# Side-chain changes in an antibody Fv against a YwqK family antitoxin

The starting design was an antibody Fv modelled against a bacterial YwqK family antitoxin. Its heavy-chain CDR loops lay across the target's strands and neighbouring loops, with a smaller contribution from the light chain. All structures and binding effects described here were predicted by computer, and none was measured.

Target sequence: MGAEEFGGDGVHVERHRDGSVRARGPVLDGKPEGYWEWFRLDGTKLRSGHFTDGEPVGEWATYDRQGRLYKTTQR

Starting design: VH: QVQLVQSGAEVKKPGSSVKVSCKASGGSSDMYTTSWVRQAPGQGLEYLGEVNVDFDTLNYNKKFKGRVTITADKSTSTAYMELSSLRSEDTAVYYCARGIYNPSKIFRTSSYWGQGTMVTVSS VL: DVVMTQSPLSLPVTLGQPASISCRSSQSVVDSKGNNLLNWFQQRPGQSPRRLIYKASNRDSGVPDRFSGSGSGTDFTLKISRVEAEDVGVYYCMQDLHDPDTFGQGTKLEIK

A model of the two together, with the target as the first chain:
Amino acid sequence: MGAEEFGGDGVHVERHRDGSVRARGPVLDGKPEGYWEWFRLDGTKLRSGHFTDGEPVGEWATYDRQGRLYKTTQR
Amino acid sequence: QVQLVQSGAEVKKPGSSVKVSCKASGGSSDMYTTSWVRQAPGQGLEYLGEVNVDFDTLNYNKKFKGRVTITADKSTSTAYMELSSLRSEDTAVYYCARGIYNPSKIFRTSSYWGQGTMVTVSS
Amino acid sequence: DVVMTQSPLSLPVTLGQPASISCRSSQSVVDSKGNNLLNWFQQRPGQSPRRLIYKASNRDSGVPDRFSGSGSGTDFTLKISRVEAEDVGVYYCMQDLHDPDTFGQGTKLEIK
Repeated sequence: MGAEEFGGDGVHVERHRDGSVRARGPVLDGKPEGYWEWFRLDGTKLRSGHFTDGEPVGEWATYDRQGRLYKTTQR
Repeated sequence: QVQLVQSGAEVKKPGSSVKVSCKASGGSSDMYTTSWVRQAPGQGLEYLGEVNVDFDTLNYNKKFKGRVTITADKSTSTAYMELSSLRSEDTAVYYCARGIYNPSKIFRTSSYWGQGTMVTVSS
Repeated sequence: DVVMTQSPLSLPVTLGQPASISCRSSQSVVDSKGNNLLNWFQQRPGQSPRRLIYKASNRDSGVPDRFSGSGSGTDFTLKISRVEAEDVGVYYCMQDLHDPDTFGQGTKLEIK
């Protein structure tokens, strides 16, 4: 039953139960903005993509455990 | 609106296993955690564990770690909880719960619960 | 395991009056960033639980503002400013800092 952590403007960081980074990216006016990254428990990148005014935009990437591009989604 | 629909009630004999499913519909199917909680008749709530297949996270309450297996199938948006070596003390309503993790709304949180699955263990 | 102790266990309240429920943890539930990882749940008769409060004081989406949470460290309080008939049920606190997540024993709120 994990809880979310919120910051103000600037870089927001969300963490897994063990304290490792789960997600990070810029926040503007209380909304995600710019480039965001998500990470698995072992530290490998899971996803990345951009937000504008809190909405996902453009091409979003999903990565395999070896860091290779696995899949893209147009937003 | 997210809905969590659980499999139907089960009556089991001691020593057997039960597998309860929890299917999510509506909302985003991406990057969410499914947790399992049980409630024995007239008793409080007890955490069993949780899974998130996107983050490869899996956590068990060590009280149940040897008997509980929690899995999920992202393609069907379904999570499963299997409890083995059943005893009468395992008679309870089993709930799944999902924390909302939506990339567009990472600063707001809500939780959704399934309707519960009654598991009765009797001789 | 962290033990969560609620009081009272039974809480009869006159309709329209305030209600207050205490929750005490056997260990601090404050994370390294200062967040109190303490949640409150409501379970109406015959229904699944519903989260009301997370991080001690933040209301979940759709929760009426007559519900408020406060406290820090090991001592927490859920308040209902004016009890309505729909508030009947059992209230649980829960901590999710320490593994495993643990719930209080519950407080049954009833209308006198």

Binder residues carry H: for the heavy chain or L: for the light chain, and target residues have no prefix. Numbering is sequential along each chain. Each round was built on, and compared with, the best design so far, called the incumbent.

## Round 1

H:methionine 31 was changed to phenylalanine. In CDR-H1, the methionine had rested against Trp38, Leu46 and Arg47. Carrying this change, the binder was predicted to bind less well than the incumbent. It could not be placed reliably, perhaps because a rigid ring fitted less easily than a flexible chain.

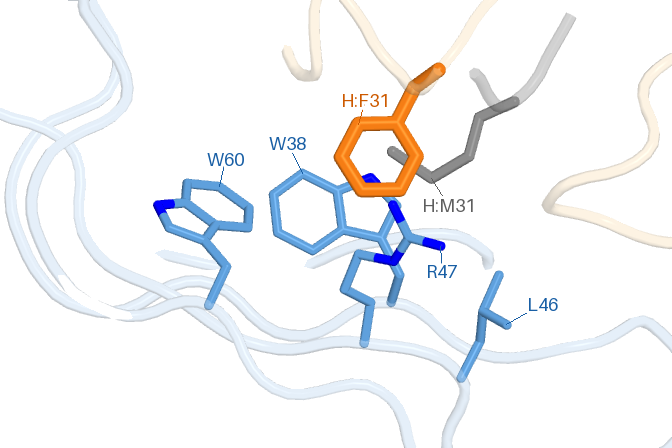
H:methionine 31 (gray) to phenylalanine (orange), with target residues Trp38, Leu46, Arg47 and Trp60 in blue. Only one of the repeated predictions is pictured each time, with dashes for its possible hydrogen bonds; the text counts only contacts that most of the models share.

## Round 2

L:aspartate 101, a CDR-L3 residue salt-bridged to Arg17, was changed to tryptophan. The prediction was that this weakened binding. No dependable pose emerged, but losing the charge pair was a plausible cause.

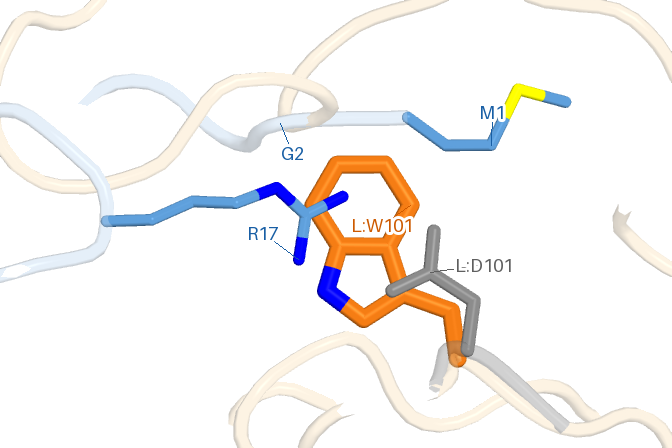
L:aspartate 101 to tryptophan, overlaid on the earlier pose near Met1, Gly2 and Arg17.

## Round 3

H:aspartate 56 in CDR-H2 was changed to serine. The aspartate had paired with Arg65. Against the incumbent, the computed outcome was a loss. The variant's placement was uncertain; a short, neutral serine probably could not substitute for the salt bridge.

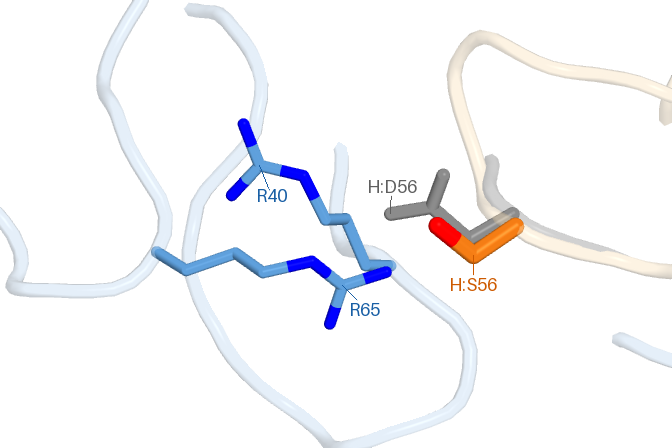
H:aspartate 56 to serine, overlaid on the earlier pose near Arg40 and Arg65.

## Round 4

H:phenylalanine 55 was changed to tyrosine. This CDR-H2 ring had nestled among His16, Arg22, Trp38, Phe39 and Leu46, while its backbone hydrogen-bonded to that of Leu41. With tyrosine, predicted binding was impaired. The model gave no trustworthy pose, though a hydroxyl may have been hard to accommodate in such enclosed surroundings.

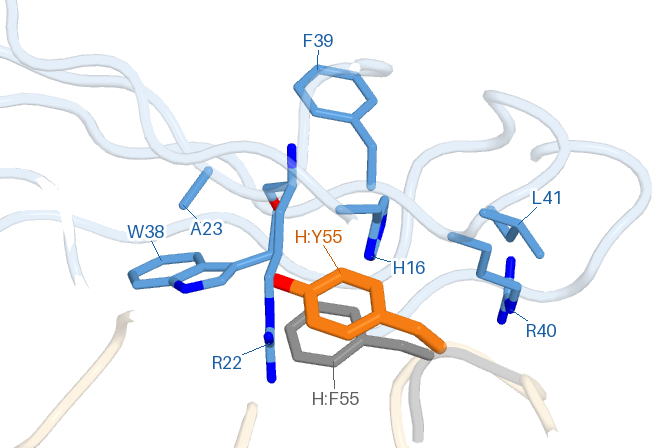
H:phenylalanine 55 to tyrosine, overlaid on the earlier pose among His16, Arg22, Trp38, Phe39 and Leu41.

## Round 5

This round changed H:isoleucine 106 to leucine and L:lysine 33 to asparagine. The CDR-H3 isoleucine had touched Trp36, and the CDR-L1 lysine had sat near the similarly charged Arg15. Together the changes were expected to strengthen binding, and the variant became the incumbent.

H:Leu106 reached Pro32 as well as Trp36, and L:Asn33 hydrogen-bonded to the Val13 backbone. H:Tyr47 and H:Asn59 gained contact with Arg17, while H:Phe107 left Gly30. Relief of charge repulsion and better packing could both have helped, but neither change was tested alone.

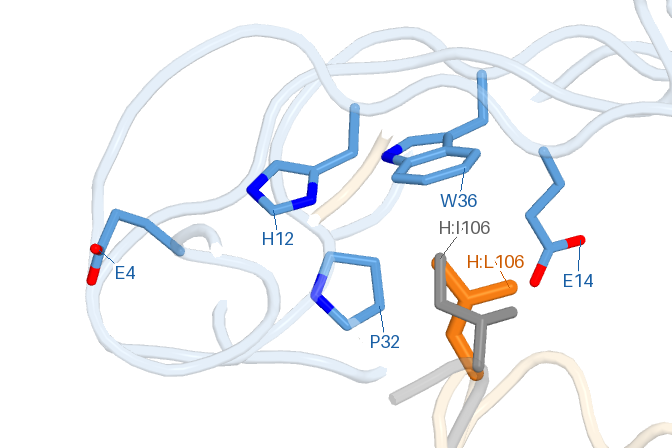
H:isoleucine 106 to leucine, with His12, Glu14, Pro32 and Trp36.

## Round 6

H:phenylalanine 107 to leucine was combined with L:aspartate 101 to tyrosine. In the incumbent, the CDR-H3 phenylalanine lay against Glu5 and Phe6, and the aspartate paired with Arg17. The modelled outcome was a large loss.

The binder shifted, bringing H:Leu107 to Pro32 and Gly54 and leaving L:Tyr101 without a stable partner. H:Glu50 and H:Tyr47 also lost their bonds to Arg17. Disruption around that arginine would agree with round 2, although the leucine's share could not be separated.

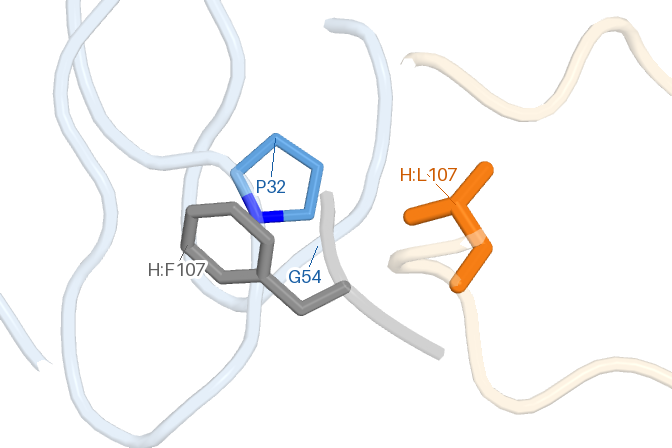
H:phenylalanine 107 to leucine near Pro32 and Gly54, with the old binder overlaid on the new pose.

## Round 7

H:phenylalanine 107, the neighbour of Glu5 and Phe6, was changed to arginine. Carrying it, the binder fell behind the incumbent in predicted binding. The arginine lay against Ala3, H:Leu106 gained Trp38, and H:Tyr47 lost its hydrogen bond to Arg17. Arginine may have given up the ring's packing while still demanding room.

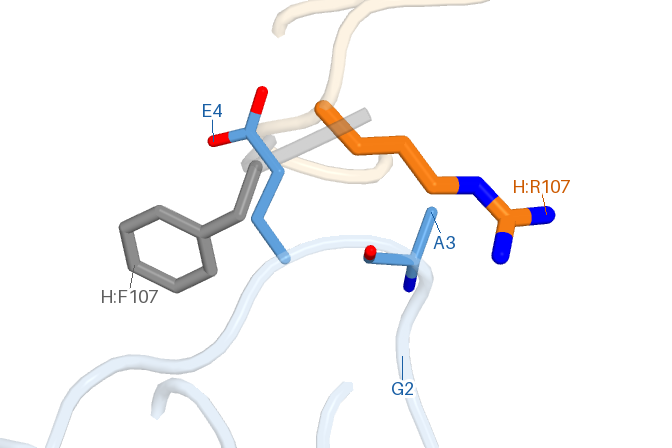
H:phenylalanine 107 to arginine near Gly2, Ala3 and Glu4, with the old binder overlaid on the new pose.

## Round 8

H:phenylalanine 55 to tyrosine was paired with H:serine 104 to leucine. The ring had occupied its site beside His16 and Trp38, while the CDR-H3 serine had grazed Phe51, Gly54, Glu55 and Pro56. The calculation suggested much weaker binding. No reliable complex was obtained. Tyrosine had already been unfavorable alone, and leucine's bulk may have added to the cost.

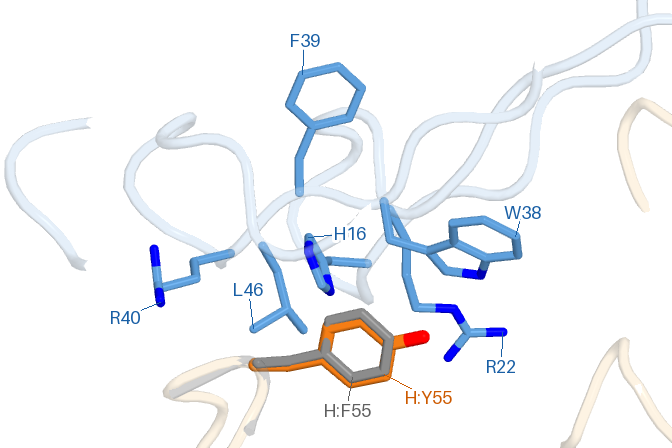
H:phenylalanine 55 to tyrosine, with His16, Arg22, Trp38, Phe39 and Leu46.

## Round 9

H:phenylalanine 107 was changed to glycine, removing the side chain that met Glu5 and Phe6. The predicted outcome was a gain, and this variant became the incumbent.

The pose shifted, H:Gly107 only brushed Glu14, and the bond from H:Tyr47 to Arg17 disappeared. These contacts did not explain the improvement. Less bulk or greater backbone freedom may have let the loop settle more comfortably.

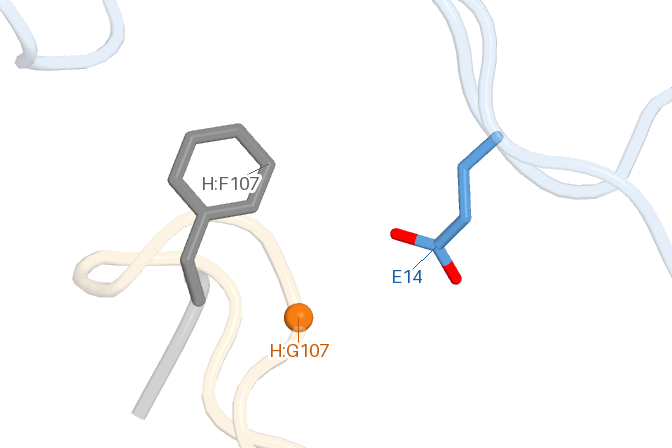
H:phenylalanine 107 to glycine near Glu14, with the old binder overlaid on the new pose.

## Round 10

This round changed H:phenylalanine 55 to tyrosine and H:threonine 57 to serine. The ring had contacted His16, Arg22, Trp38 and Leu46, and the threonine had leaned on Leu41. With both changes, modelled binding was poorer than the incumbent's.

H:Tyr55 kept the backbone bond to Leu41 but exchanged Trp38 for Arg40. H:Ser57 still touched Leu41, and H:Tyr47 regained Arg17. Lost aromatic packing would fit the other tyrosine results, although serine may have contributed.

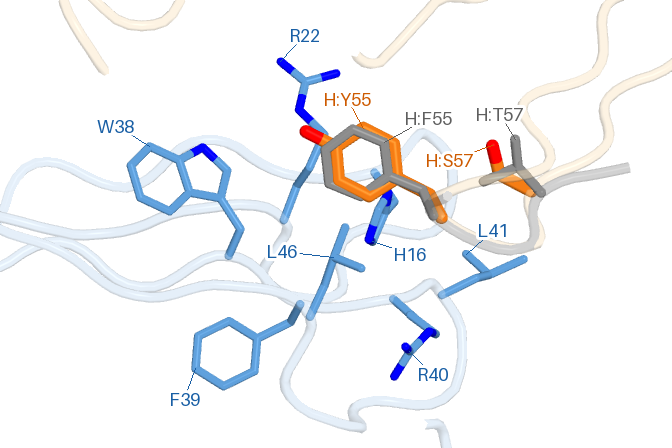
H:phenylalanine 55 to tyrosine and H:threonine 57 to serine, with His16, Arg22, Trp38, Arg40 and Leu41.

## Round 11

H:aspartate 54 in CDR-H2 was changed to leucine. It had made only glancing contact with Arg40 and Leu46. The expectation was that this weakened binding greatly. The variant had no well-defined pose. The aspartate may have supported the loop's shape or complemented the nearby positive charge.

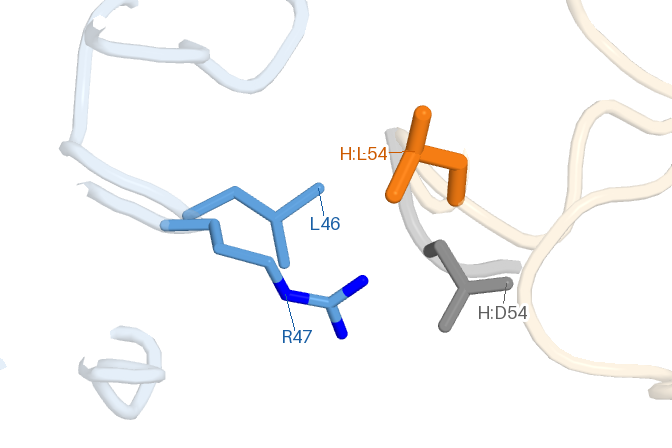
H:aspartate 54 to leucine, overlaid on the earlier pose near Leu46 and Arg47.

## Round 12

H:valine 53, whose backbone hydrogen-bonded to Arg65, was changed to glutamate. Relative to the incumbent, the computed result was a heavy loss. H:Glu53 made no lasting target contact, and H:Met31 lost Trp38. Valine may have held CDR-H2 in a shape that glutamate could not maintain, despite a charge suited to arginine.

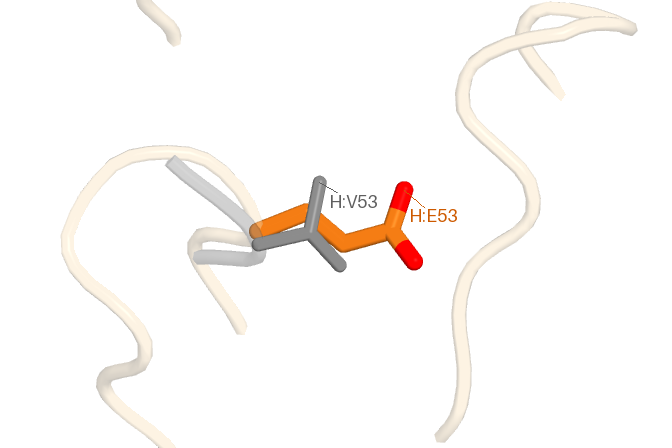
H:valine 53 to glutamate, with no target residue close enough to be drawn.

## Round 13

H:aspartate 30 in CDR-H1 was changed to arginine. It had formed a salt bridge with Arg47. Carrying the reversed charge, the binder was predicted to be severely impaired. Its position could not be established, but repulsion between the arginines was a likely cause.

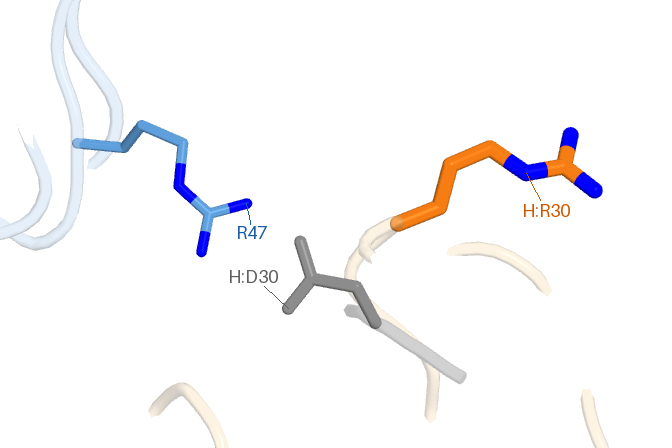
H:aspartate 30 to arginine, overlaid on the earlier pose beside Arg47.

## Round 14

H:serine 104, then lightly touching Pro32, Phe51, Gly54 and Pro56, was changed to glutamine. The prediction was that binding stayed about the same, so the change was not kept.

Glutamine hydrogen-bonded to Glu55 and the Gly54 backbone and rested on Pro56, while the H:Gly107 backbone bonded to Glu14. The cost of ordering a long polar side chain and stripping its water may have cancelled these additions.

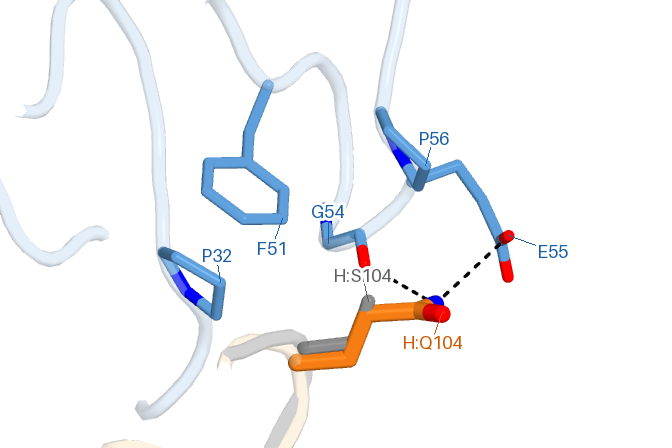
H:serine 104 to glutamine, with Pro32, Phe51, Gly54, Glu55 and Pro56.

## Round 15

H:arginine 108, a CDR-H3 residue with no persistent target contact, was changed to phenylalanine. The modelled outcome was a gain, making this variant the incumbent.

The ring only skimmed Arg22. Elsewhere, H:Thr57 gained His16, L:Asn33 gained His12, and H:Leu106 met Glu14 as H:Tyr101 lost it. The benefit may have been indirect, through loop adjustment or removal of a positive charge near Arg22.

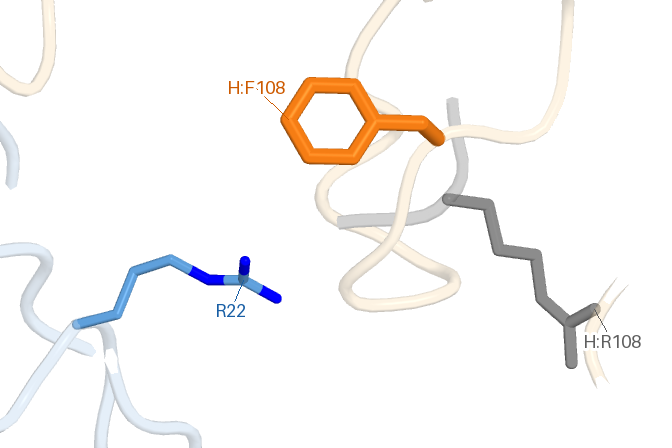
H:arginine 108 to phenylalanine near Arg22, with the old binder overlaid on the new pose.

## Round 16

H:methionine 31 to phenylalanine was combined with L:valine 30 to leucine. The methionine had touched Trp38 and Arg47, while the CDR-L1 valine had no regular target partner. With this pair, the binder was predicted to bind more weakly than the incumbent.

H:Phe31 met Leu46 and Arg47 but missed Trp38, and L:Leu30 remained unengaged. L:Asp99 gained a salt bridge to Arg17, while H:Asn59 left that arginine and L:Asn33 lost its bond to Val13. The result echoed round 1, though either change could have contributed.

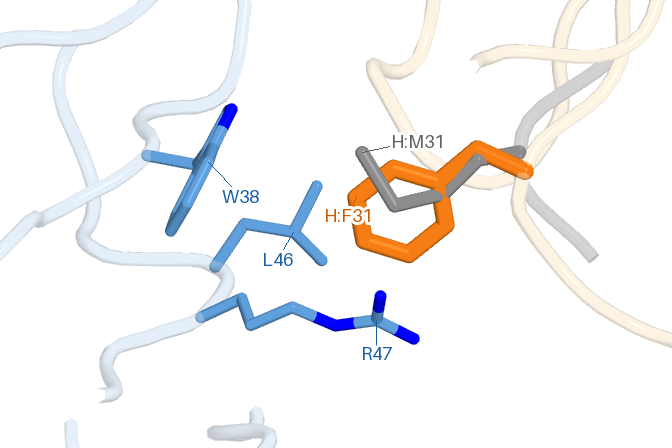
H:methionine 31 to phenylalanine, with Trp38, Leu46 and Arg47.

## Round 17

H:tyrosine 101 in CDR-H3 was changed to tryptophan. The tyrosine had both packed against and hydrogen-bonded to Trp38. The calculation pointed to far weaker binding.

Tryptophan still touched Trp38 but hydrogen-bonded to Glu14 instead. H:Pro103 lost Trp38 and H:Leu106 lost Glu14, although packing appeared elsewhere with Phe39, Phe51 and Arg22. The larger ring probably disturbed the fit around Trp38.

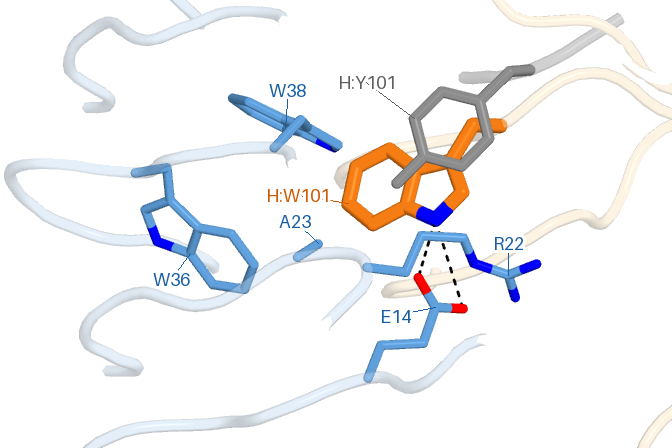
H:tyrosine 101 to tryptophan, with Glu14, Arg22, Trp36 and Trp38.

## The final design and what the predictions favored

The best design came from round 15 and was predicted to bind far better than the start. It carried H:isoleucine 106 to leucine, H:phenylalanine 107 to glycine, H:arginine 108 to phenylalanine and L:lysine 33 to asparagine.

Final design: VH: QVQLVQSGAEVKKPGSSVKVSCKASGGSSDMYTTSWVRQAPGQGLEYLGEVNVDFDTLNYNKKFKGRVTITADKSTSTAYMELSSLRSEDTAVYYCARGIYNPSKLGFTSSYWGQGTMVTVSS VL: DVVMTQSPLSLPVTLGQPASISCRSSQSVVDSNGNNLLNWFQQRPGQSPRRLIYKASNRDSGVPDRFSGSGSGTDFTLKISRVEAEDVGVYYCMQDLHDPDTFGQGTKLEIK

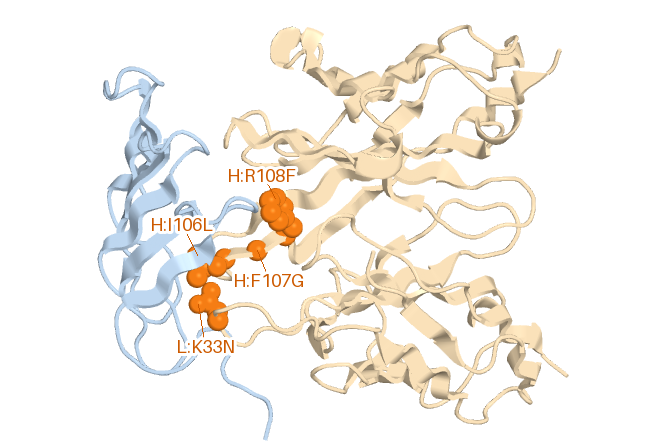
The final complex, with the target in pale blue, the binder in pale orange and side chains that differ from the start as orange spheres.

The predictions favored acidic side chains facing the target's arginines: H:Asp30 at Arg47, H:Asp56 at Arg65, and L:Asp101, alongside the untested H:Glu50, at Arg17. Around Trp38 they favored a close, largely nonpolar fit, with flexible H:Met31, the plain ring of H:Phe55 and hydrogen-bonding H:Tyr101. Further along CDR-H3 they preferred tiny H:Gly107 and uncharged, aromatic H:Phe108, while hydrophobic H:Leu106 and neutral, polar L:Asn33 were supported only as a pair.

They argued against removing or reversing the salt-bridging charges, adding bulk or an extra hydroxyl around Trp38, and making H:Val53 charged or H:Asp54 hydrophobic, even though those side chains made little direct contact with the target.